The target is the ribonuclease VapC from Devosia.

Target sequence: MSGFLIDTNVVSETRKRNASPAAMDYLSRLESEHTYISVLTLGELRRGVVAKQATDKIMAAEFQSWLDDIEREYVGRTLTITAEIAHRWGEITSDRTRPVVDSLIAATAIVHGLTVVTRNVRDYQTLGIPVINPWN

Starting nanobody, numbered sequentially along the chain: EVQLVESGGGLVQAGESLRLSCAASGSTSGIKSMGWYRQPPGKQREGVAAIFEDGEEEYAESVKGRFAISKANAKNTVYLQMNSLRPEDTAVYYCKVLHGTRFYWGQGTQVTVSS

Folding the sequences together gives this model.
């Protein structure tokens, strides 16, 4: 096992008041140099910050500060969408229409030989990759 | 690993002042922001004020000009000076700290403003 690709919902758990103890404990046991995120996760998190600005500017500012720290922590471990990943994405989505972001994250995990850490195991089950749900 | 203890809440008359304090237990290294949220009766929790590691402050529009957030020299205690209090400021006030990439929350302290 060469490492872990941390999905957006797992990254987001670290900012919640009622964060799952199981998920936080699982994350605390991973070696940080073997954890990765997708550039797409940064986009999903930024979209959440922008949406929050309209309803709670204090929370949005703190979410932005948190996102800046996520980016800083994952410098060198944020995986981009390469041509190889795009080709693999085409292969694994050829059978039917799938949500684009989730399937690109799956293709990223396949190309890099990573285990996906996510709450939504079903989104990845049919794609032949290792998946862990730290919520149990 | 970070624990937060709020104090300074209570019952006051409209127009009066209160000062809330929140002490963080643990290391102050890695704290990116400290702040205050409140939950009015029957309503959702809302942000009140935050102070960031660069000293920048943010306030909800409803408290701007009346409330002031500050940090102690030790940098592990945050204060909320609440002036010109109104009945709509009645809420449970929660301290919040962003440490590294994780939020920590206090248990809350009640502020009640009577007219």
């Amino acid at each position: 096992m060469s490492g872990f690709l941390i999905d957006t919902n797992v990254v987001s758990e670290t900012r919640k008041r009622n964060a799952s103890p199981a998920a936080m404990d699982y994350l605390s046991r991973l070696e940080s140099e073997h954890t990765y995120i997708s550039v797409l996760t940064l986009g999903e998190l930024r979209r959440g910050v922008v949406a929050k600005q309209a309803t709670d500017k204090i929370m949005a500012a703190e979410f932005q500060s948190w996102l800046d720290d996520i980016e800083r922590e994952y410098v060198g471990r944020t995986l981009t969408i390469t041509a190889e990943i795009a080709h693999r994405w085409g292969e694994i989505t050829s059978d039917r229409t799938r949500p684009v972001v989730d399937s690109l994250i799956a293709a990223t995990a396949i190309v890099h030989g990573l285990t996906v850490v996510t709450r939504n195991v079903r989104d990845y089950q049919t794609l032949g990759i290792p998946v862990i749900n730290p919520w149990n | 690993e970070v624990q937060l203890v709020e104090s300074g809440g209570g019952l006051v008359q409209a127009g009066e002042s209160l000062r809330l304090s929140c002490a963080a237990s643990g290391s102050t290294s890695g704290i990116k922001s400290m702040g205050w949220y409140r939950q009015p009766p029957g309503k959702q929790r809302e942000g009140v004020a935050a102070i960031f590691e660069d000293g920048e402050e943010e306030y909800a529009e409803s408290v701007k000009g009346r409330f002031a957030i500050s940090k102690a020299n030790a940098k592990n205690t945050v204060y909320l000076q609440m002036n010109s209090l109104r009945p709509e400021d009645t809420a449970v006030y929660y301290c919040k700290v962003l440490h590294g990439t994780r939020f920590y929350w206090g248990q809350g302290t009640q502020v009640t403003v009577s007219s």

All structures and binding outcomes described here are computed, and none has been measured.

The first step is K96Y in the binder's CDR3, where lysine lies against the target's helical residue E62 and forms a salt bridge with it. Modeling suggests that the binder gains affinity, and the variant becomes the template. Tyrosine hydrogen-bonds to E62 and also rests on the target's M59, while the binder's Y37 and A50 lose touch with E62. A broad ring covering the methionine probably offers more than the exposed charge pair does.

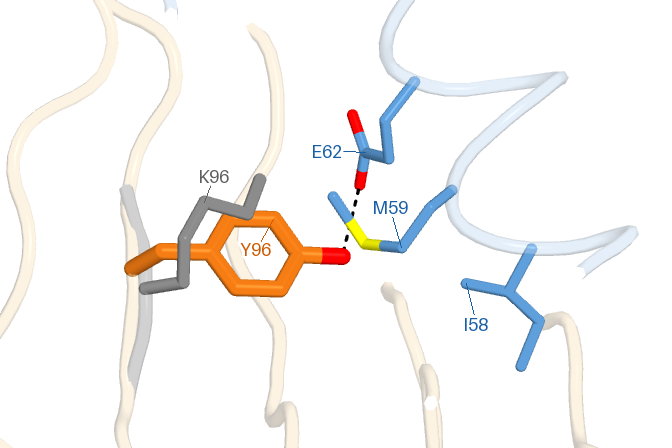
K96Y beside target I58, M59 and E62, with the old side chain gray, the new one orange and the target's residues blue. Only one of the repeated predictions is pictured each time, with dashes for its possible hydrogen bonds; the text goes by what most predictions agree on, which may be fewer bonds.

In CDR2, F52W replaces a phenylalanine that also lies against the target's E62. When it is applied, binding should weaken greatly, so F52 stays. The variant cannot be placed reliably on the target, leaving no contacts to explain the result.

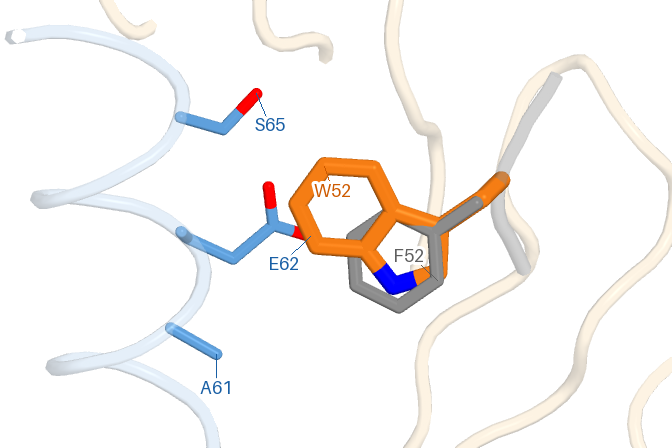
F52W, with the variant laid onto the earlier design's pose, near target A61, E62 and S65.

T101S removes a methyl group from a CDR3 threonine that touches the target's D69, I70 and E73 and hydrogen-bonds through its backbone to T14 and W66. With serine in place, the target is predicted to be engaged better, and the substitution is carried forward. Serine keeps the W66 bond and the D69 contact. Its shorter list of contacts does not explain the gain, though a smaller polar residue may settle more easily against this acidic stretch of helix.

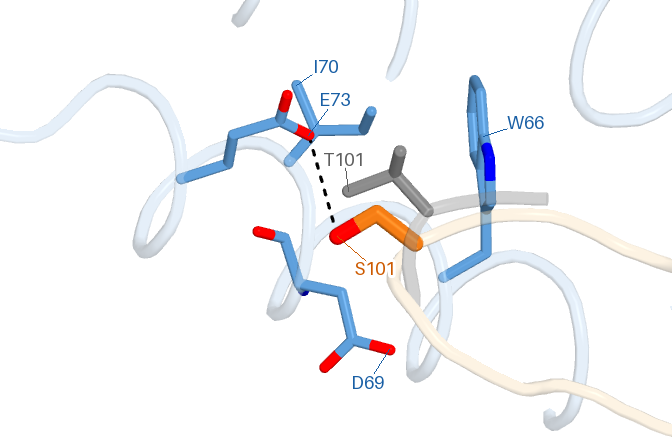
T101S with target W66, D69, I70 and E73.

E58L alters a CDR2 glutamate that only grazes the target's I58. Set against the template, the variant has superior predicted binding and takes its place. Leucine merely brushes the target's I58 and A61, but the binder's F52 now meets A61 and S101 gains a backbone bond to T14, while K32 loses a bond to S65. Removing a charge beside nonpolar residues may help, as may these small rearrangements.

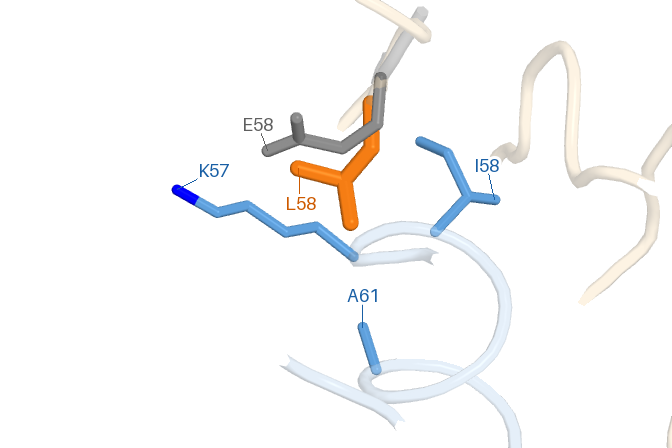
E58L with target K57, I58 and A61.

The next step returns to F52W, now that the phenylalanine rests on both A61 and E62 of the target. Modeling suggests that the binder retains its affinity, and the template is unchanged. Tryptophan covers the same residues, and the binder's L58 closes onto the target's I58. The larger ring brings no evident benefit, and the contrast with its earlier result suggests that tolerance for it depends on the rest of the binder.

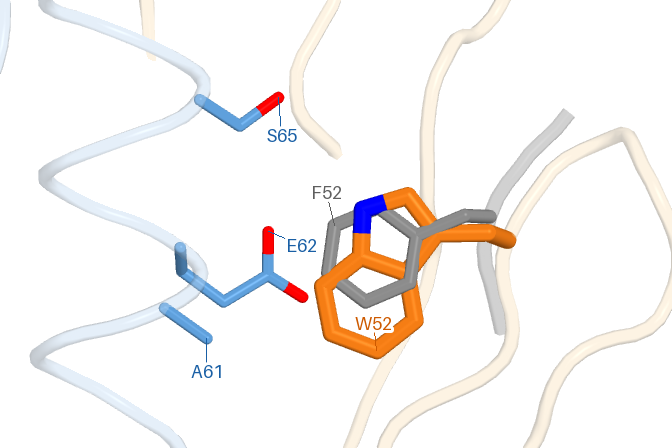
F52W with target A61, E62 and S65.

F103Y adds a hydroxyl to a CDR3 ring that nestles among the target's R15, E62, F63 and W66, at a position joined to T14 by a hydrogen bond between backbones. When it is applied, binding should weaken sharply, and F103 is kept. No dependable model of the complex emerges. The phenylalanine's surroundings suggest a snug, partly aromatic pocket with little room for a polar tip.

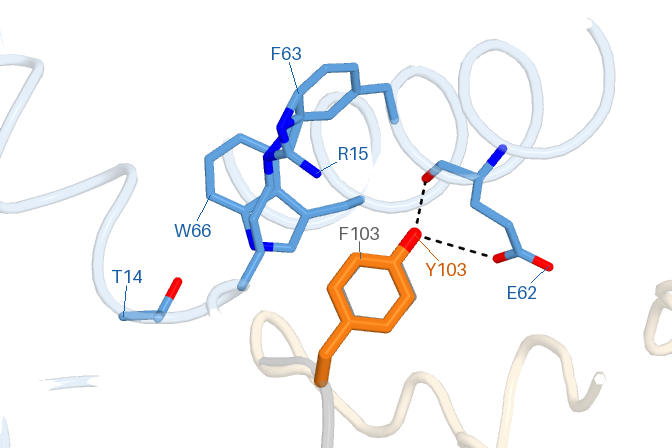
F103Y with target T14, R15, E62, F63 and W66.

F103Q exchanges the same ring for a flexible amide. With glutamine in place, predicted engagement is far worse, and the template stands. The binding geometry is again uncertain, but glutamine would be a poor substitute for a flat, nonpolar surface against the target's F63 and W66.

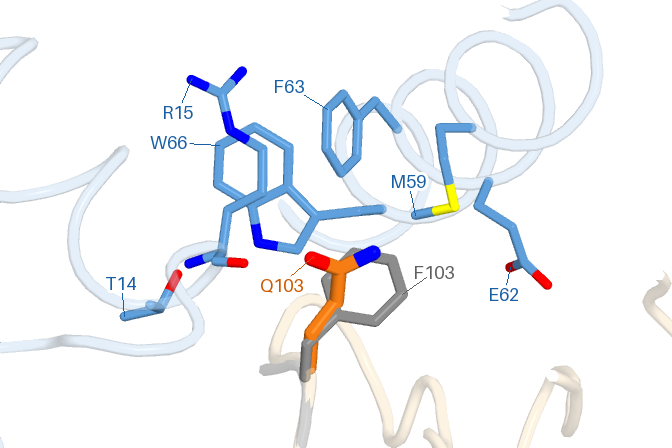
F103Q, with the variant laid onto the earlier design's pose, near target R15, E62, F63 and W66.

Y96F removes the hydroxyl from the binder tyrosine that covers the target's M59 and E62 and hydrogen-bonds to the latter. Compared with the template, the variant's computed binding is about the same, and Y96 remains. Phenylalanine keeps both packing contacts without the hydrogen bond, and the binder's A50 regains E62. The ring thus appears to matter more than its hydroxyl.

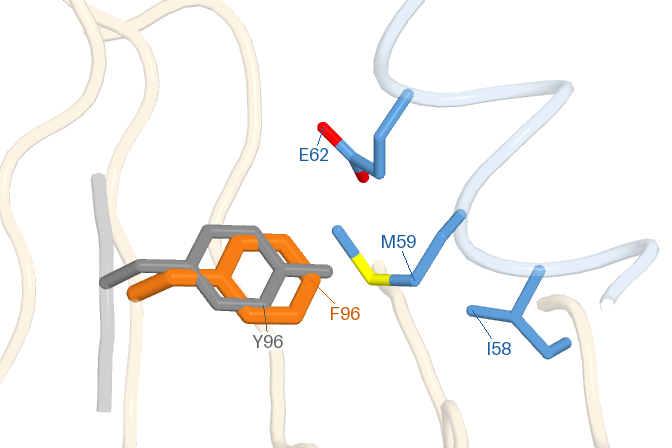
Y96F with target I58, M59 and E62.

Y96K puts the original lysine in place of that ring on the target's M59 and E62. Modeling suggests that the binder loses affinity, so the reversion is dropped. The salt bridge returns, as do the contacts of the binder's Y37 and A50 with E62, but position 96 leaves M59 and the binder's W105 leaves K16. Pairing with the glutamate apparently does not repay the lost packing.

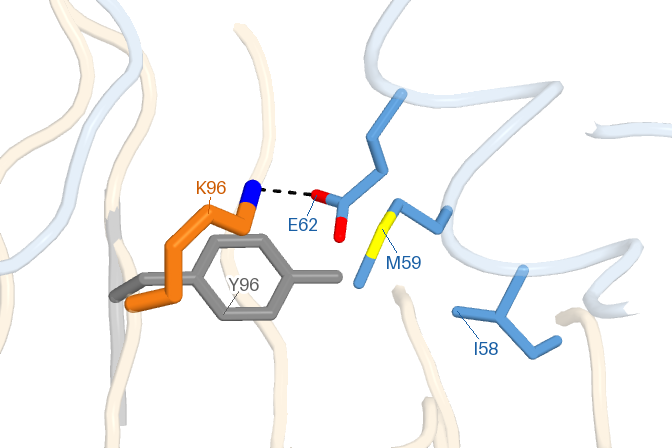
Y96K with target I58, M59 and E62.

Y96M offers a flexible, nonpolar chain to the same two target residues. When it is applied, the interaction should weaken, and tyrosine is retained. Methionine lies against E62 but misses M59. The binder's Y37 picks up the target's I58, while W105 again loses K16. Hydrophobicity alone seems insufficient, since only the aromatic residues tried here span both M59 and E62.

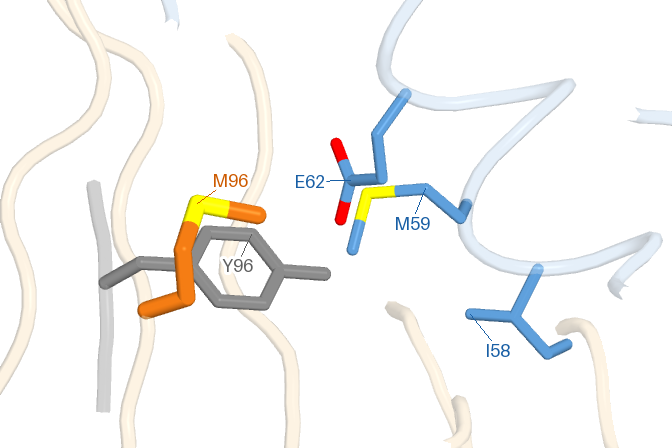
Y96M with target I58, M59 and E62.

F103G removes the binder side chain that sits among the target's R15, E62, F63 and W66. With glycine in place, the target is predicted to be held far less well, and the template is kept. The backbone bond to T14 survives, but the ring's packing disappears and the binder's Y96 loses M59 and its bond to E62. New contacts with the target's K57, including a salt bridge from the binder's E61, evidently do not compensate. Together with the tyrosine and glutamine results, this points to phenylalanine as a closely fitted anchor.

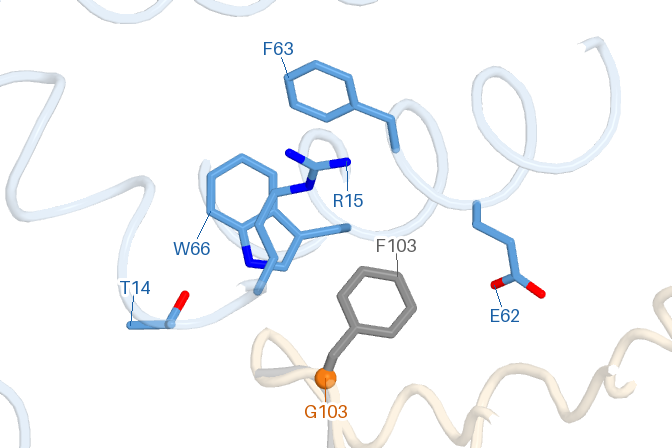
F103G with target T14, R15, E62, F63 and W66.

R102N shortens a CDR3 arginine that lies along the target's T14 and M24. Against the template, the variant's modeled binding is inferior, and it is set aside. Asparagine only skims T14, M24 and W66, and the binder's S101 loses a hydrogen bond to the D69 backbone. Arginine forms no salt bridge here, so its value probably lies in its reach.

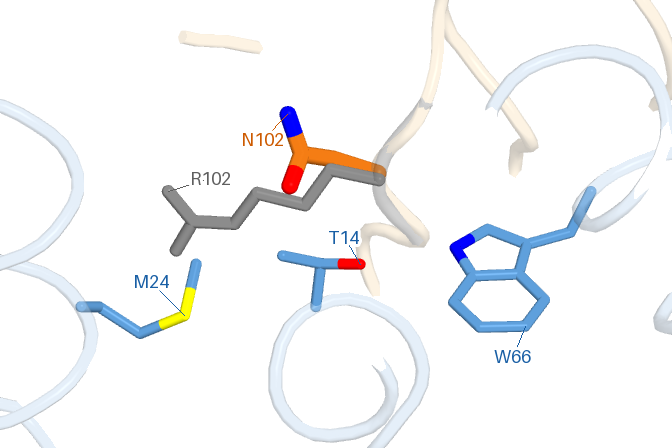
R102N with target T14, M24 and W66.

L98I moves the branch point of a CDR3 leucine that rests on the target's S65 and W66. Modeling suggests a loss of affinity, and leucine stays. Isoleucine contacts E62 instead of either residue. Because the two side chains have the same size and similar hydrophobicity, shape is the likely cause.

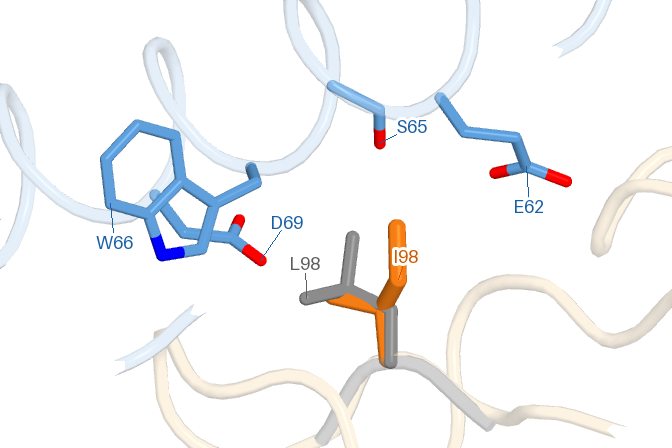
L98I with target E62, S65, W66 and D69.

R102S places a small hydroxyl side chain where arginine meets the target's T14 and M24. When it is applied, binding should weaken, so R102 is retained. Serine makes only glancing contact with T14 and W66 and none with M24. The binder's K32 gains a bond to S65, while F52 slips off A61. Like asparagine, serine seems too short for this surface.

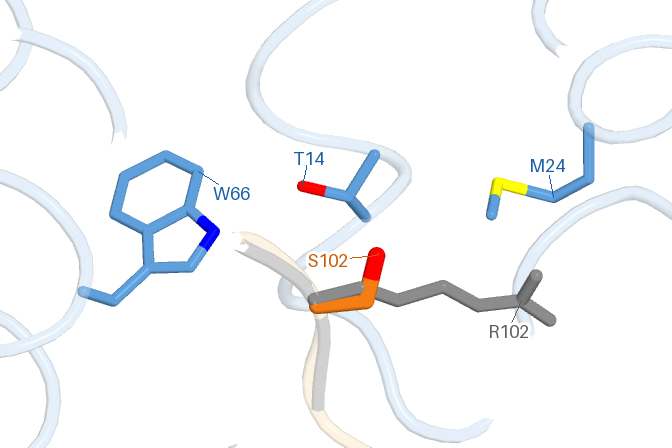
R102S with target T14, M24 and W66.

L98F brings an aromatic ring to the leucine's place on the target's S65 and W66. With it in place, engagement is expected to be far worse, and the template is unchanged. Phenylalanine touches W66 but not S65. The binder gains contacts with the target's K57 and I58, but G47 loses its backbone bond to D56, Y96 leaves M59 and S101 loses its bond to T14. Such widespread changes suggest that the bulkier ring shifts the whole binder.

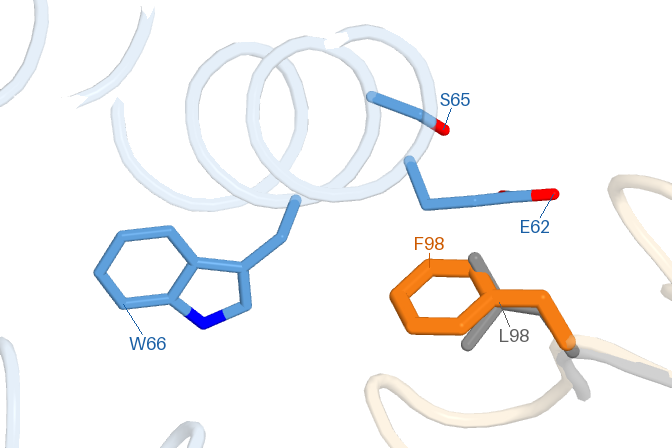
L98F, with the old binder laid onto the new pose, near target E62, S65 and W66.

S101Y enlarges a binder serine that, in the current template, touches the target's D69, hydrogen-bonds to E73 and the D69 backbone, and uses its own backbone to bond to T14 and W66. Set against the template, the variant has inferior predicted binding and is not adopted. Tyrosine keeps the T14 and W66 bonds and spreads over D69, I70 and E73, but loses the other hydrogen bonds. As with threonine, wider contact seems less useful than a small, well-placed hydroxyl.

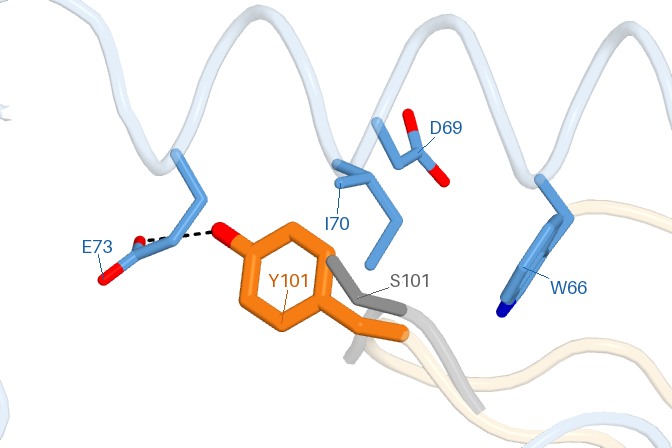
S101Y with target W66, D69, I70 and E73.

L98V shortens the binder leucine lying on the target's S65 and W66. Modeling suggests that affinity falls, and L98 is kept. Valine reaches neither residue and only brushes E62, while the binder's F52 loses A61 and S101 loses D69. Of the side chains tried, only leucine appears to have the length and branching to fit both S65 and W66.

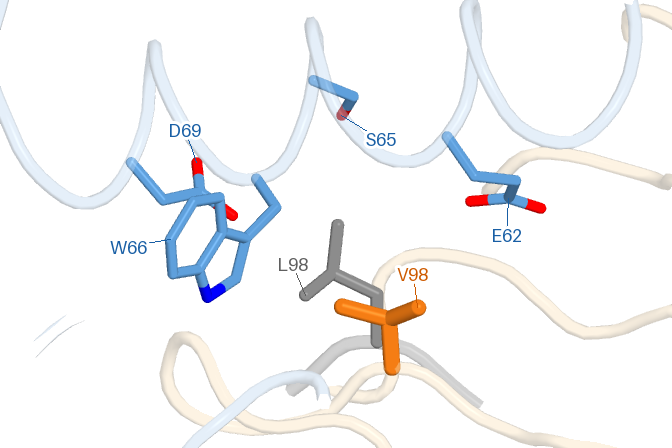
L98V with target E62, S65, W66 and D69.

The best design overall carries K96Y/T101S/E58L. It is predicted to bind far better than the starting nanobody, and its interface is modeled with confidence.

Final sequence: EVQLVESGGGLVQAGESLRLSCAASGSTSGIKSMGWYRQPPGKQREGVAAIFEDGEELYAESVKGRFAISKANAKNTVYLQMNSLRPEDTAVYYCYVLHGSRFYWGQGTQVTVSS

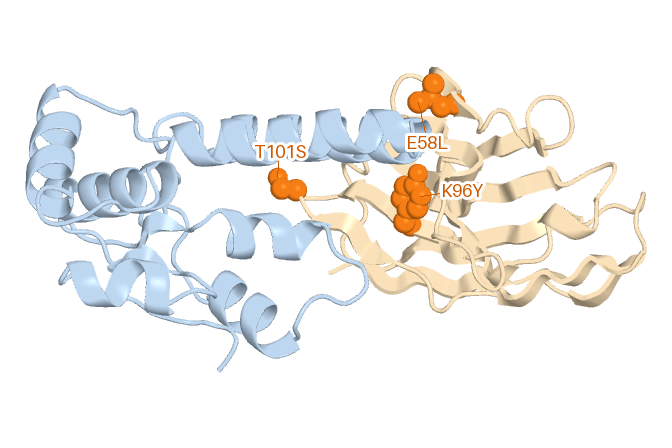
The whole final complex, with the target pale blue, the binder pale orange and the side chains that differ from the start as orange spheres.

The predictions favor a binder whose CDR3 fits closely against the target's helical surface around E62 and W66. Binder position 103 calls for phenylalanine among R15, E62, F63 and W66, with its backbone bonded to T14. Position 96 needs an aromatic ring across M59 and E62, whether tyrosine or phenylalanine, and position 98 needs leucine on S65 and W66. A small hydroxyl side chain suits position 101 beside D69 and E73, and a long arginine suits position 102 along T14 and M24. In CDR2, leucine is preferred to glutamate at 58, and phenylalanine suffices at 52. The binder's K32 salt bridge to D69, S33 bond to E62 and W105 packing on K16 and R17 complete the main contacts, though these positions are untested.

The same predictions argue most strongly against adding polarity or removing the ring at binder position 103, and against an aromatic ring at 98. They also disfavor isoleucine or valine at 98, short residues at 102, bulk at 101 and flexible chains at 96, even one that offers a salt bridge. Tryptophan at 52 is neutral at best.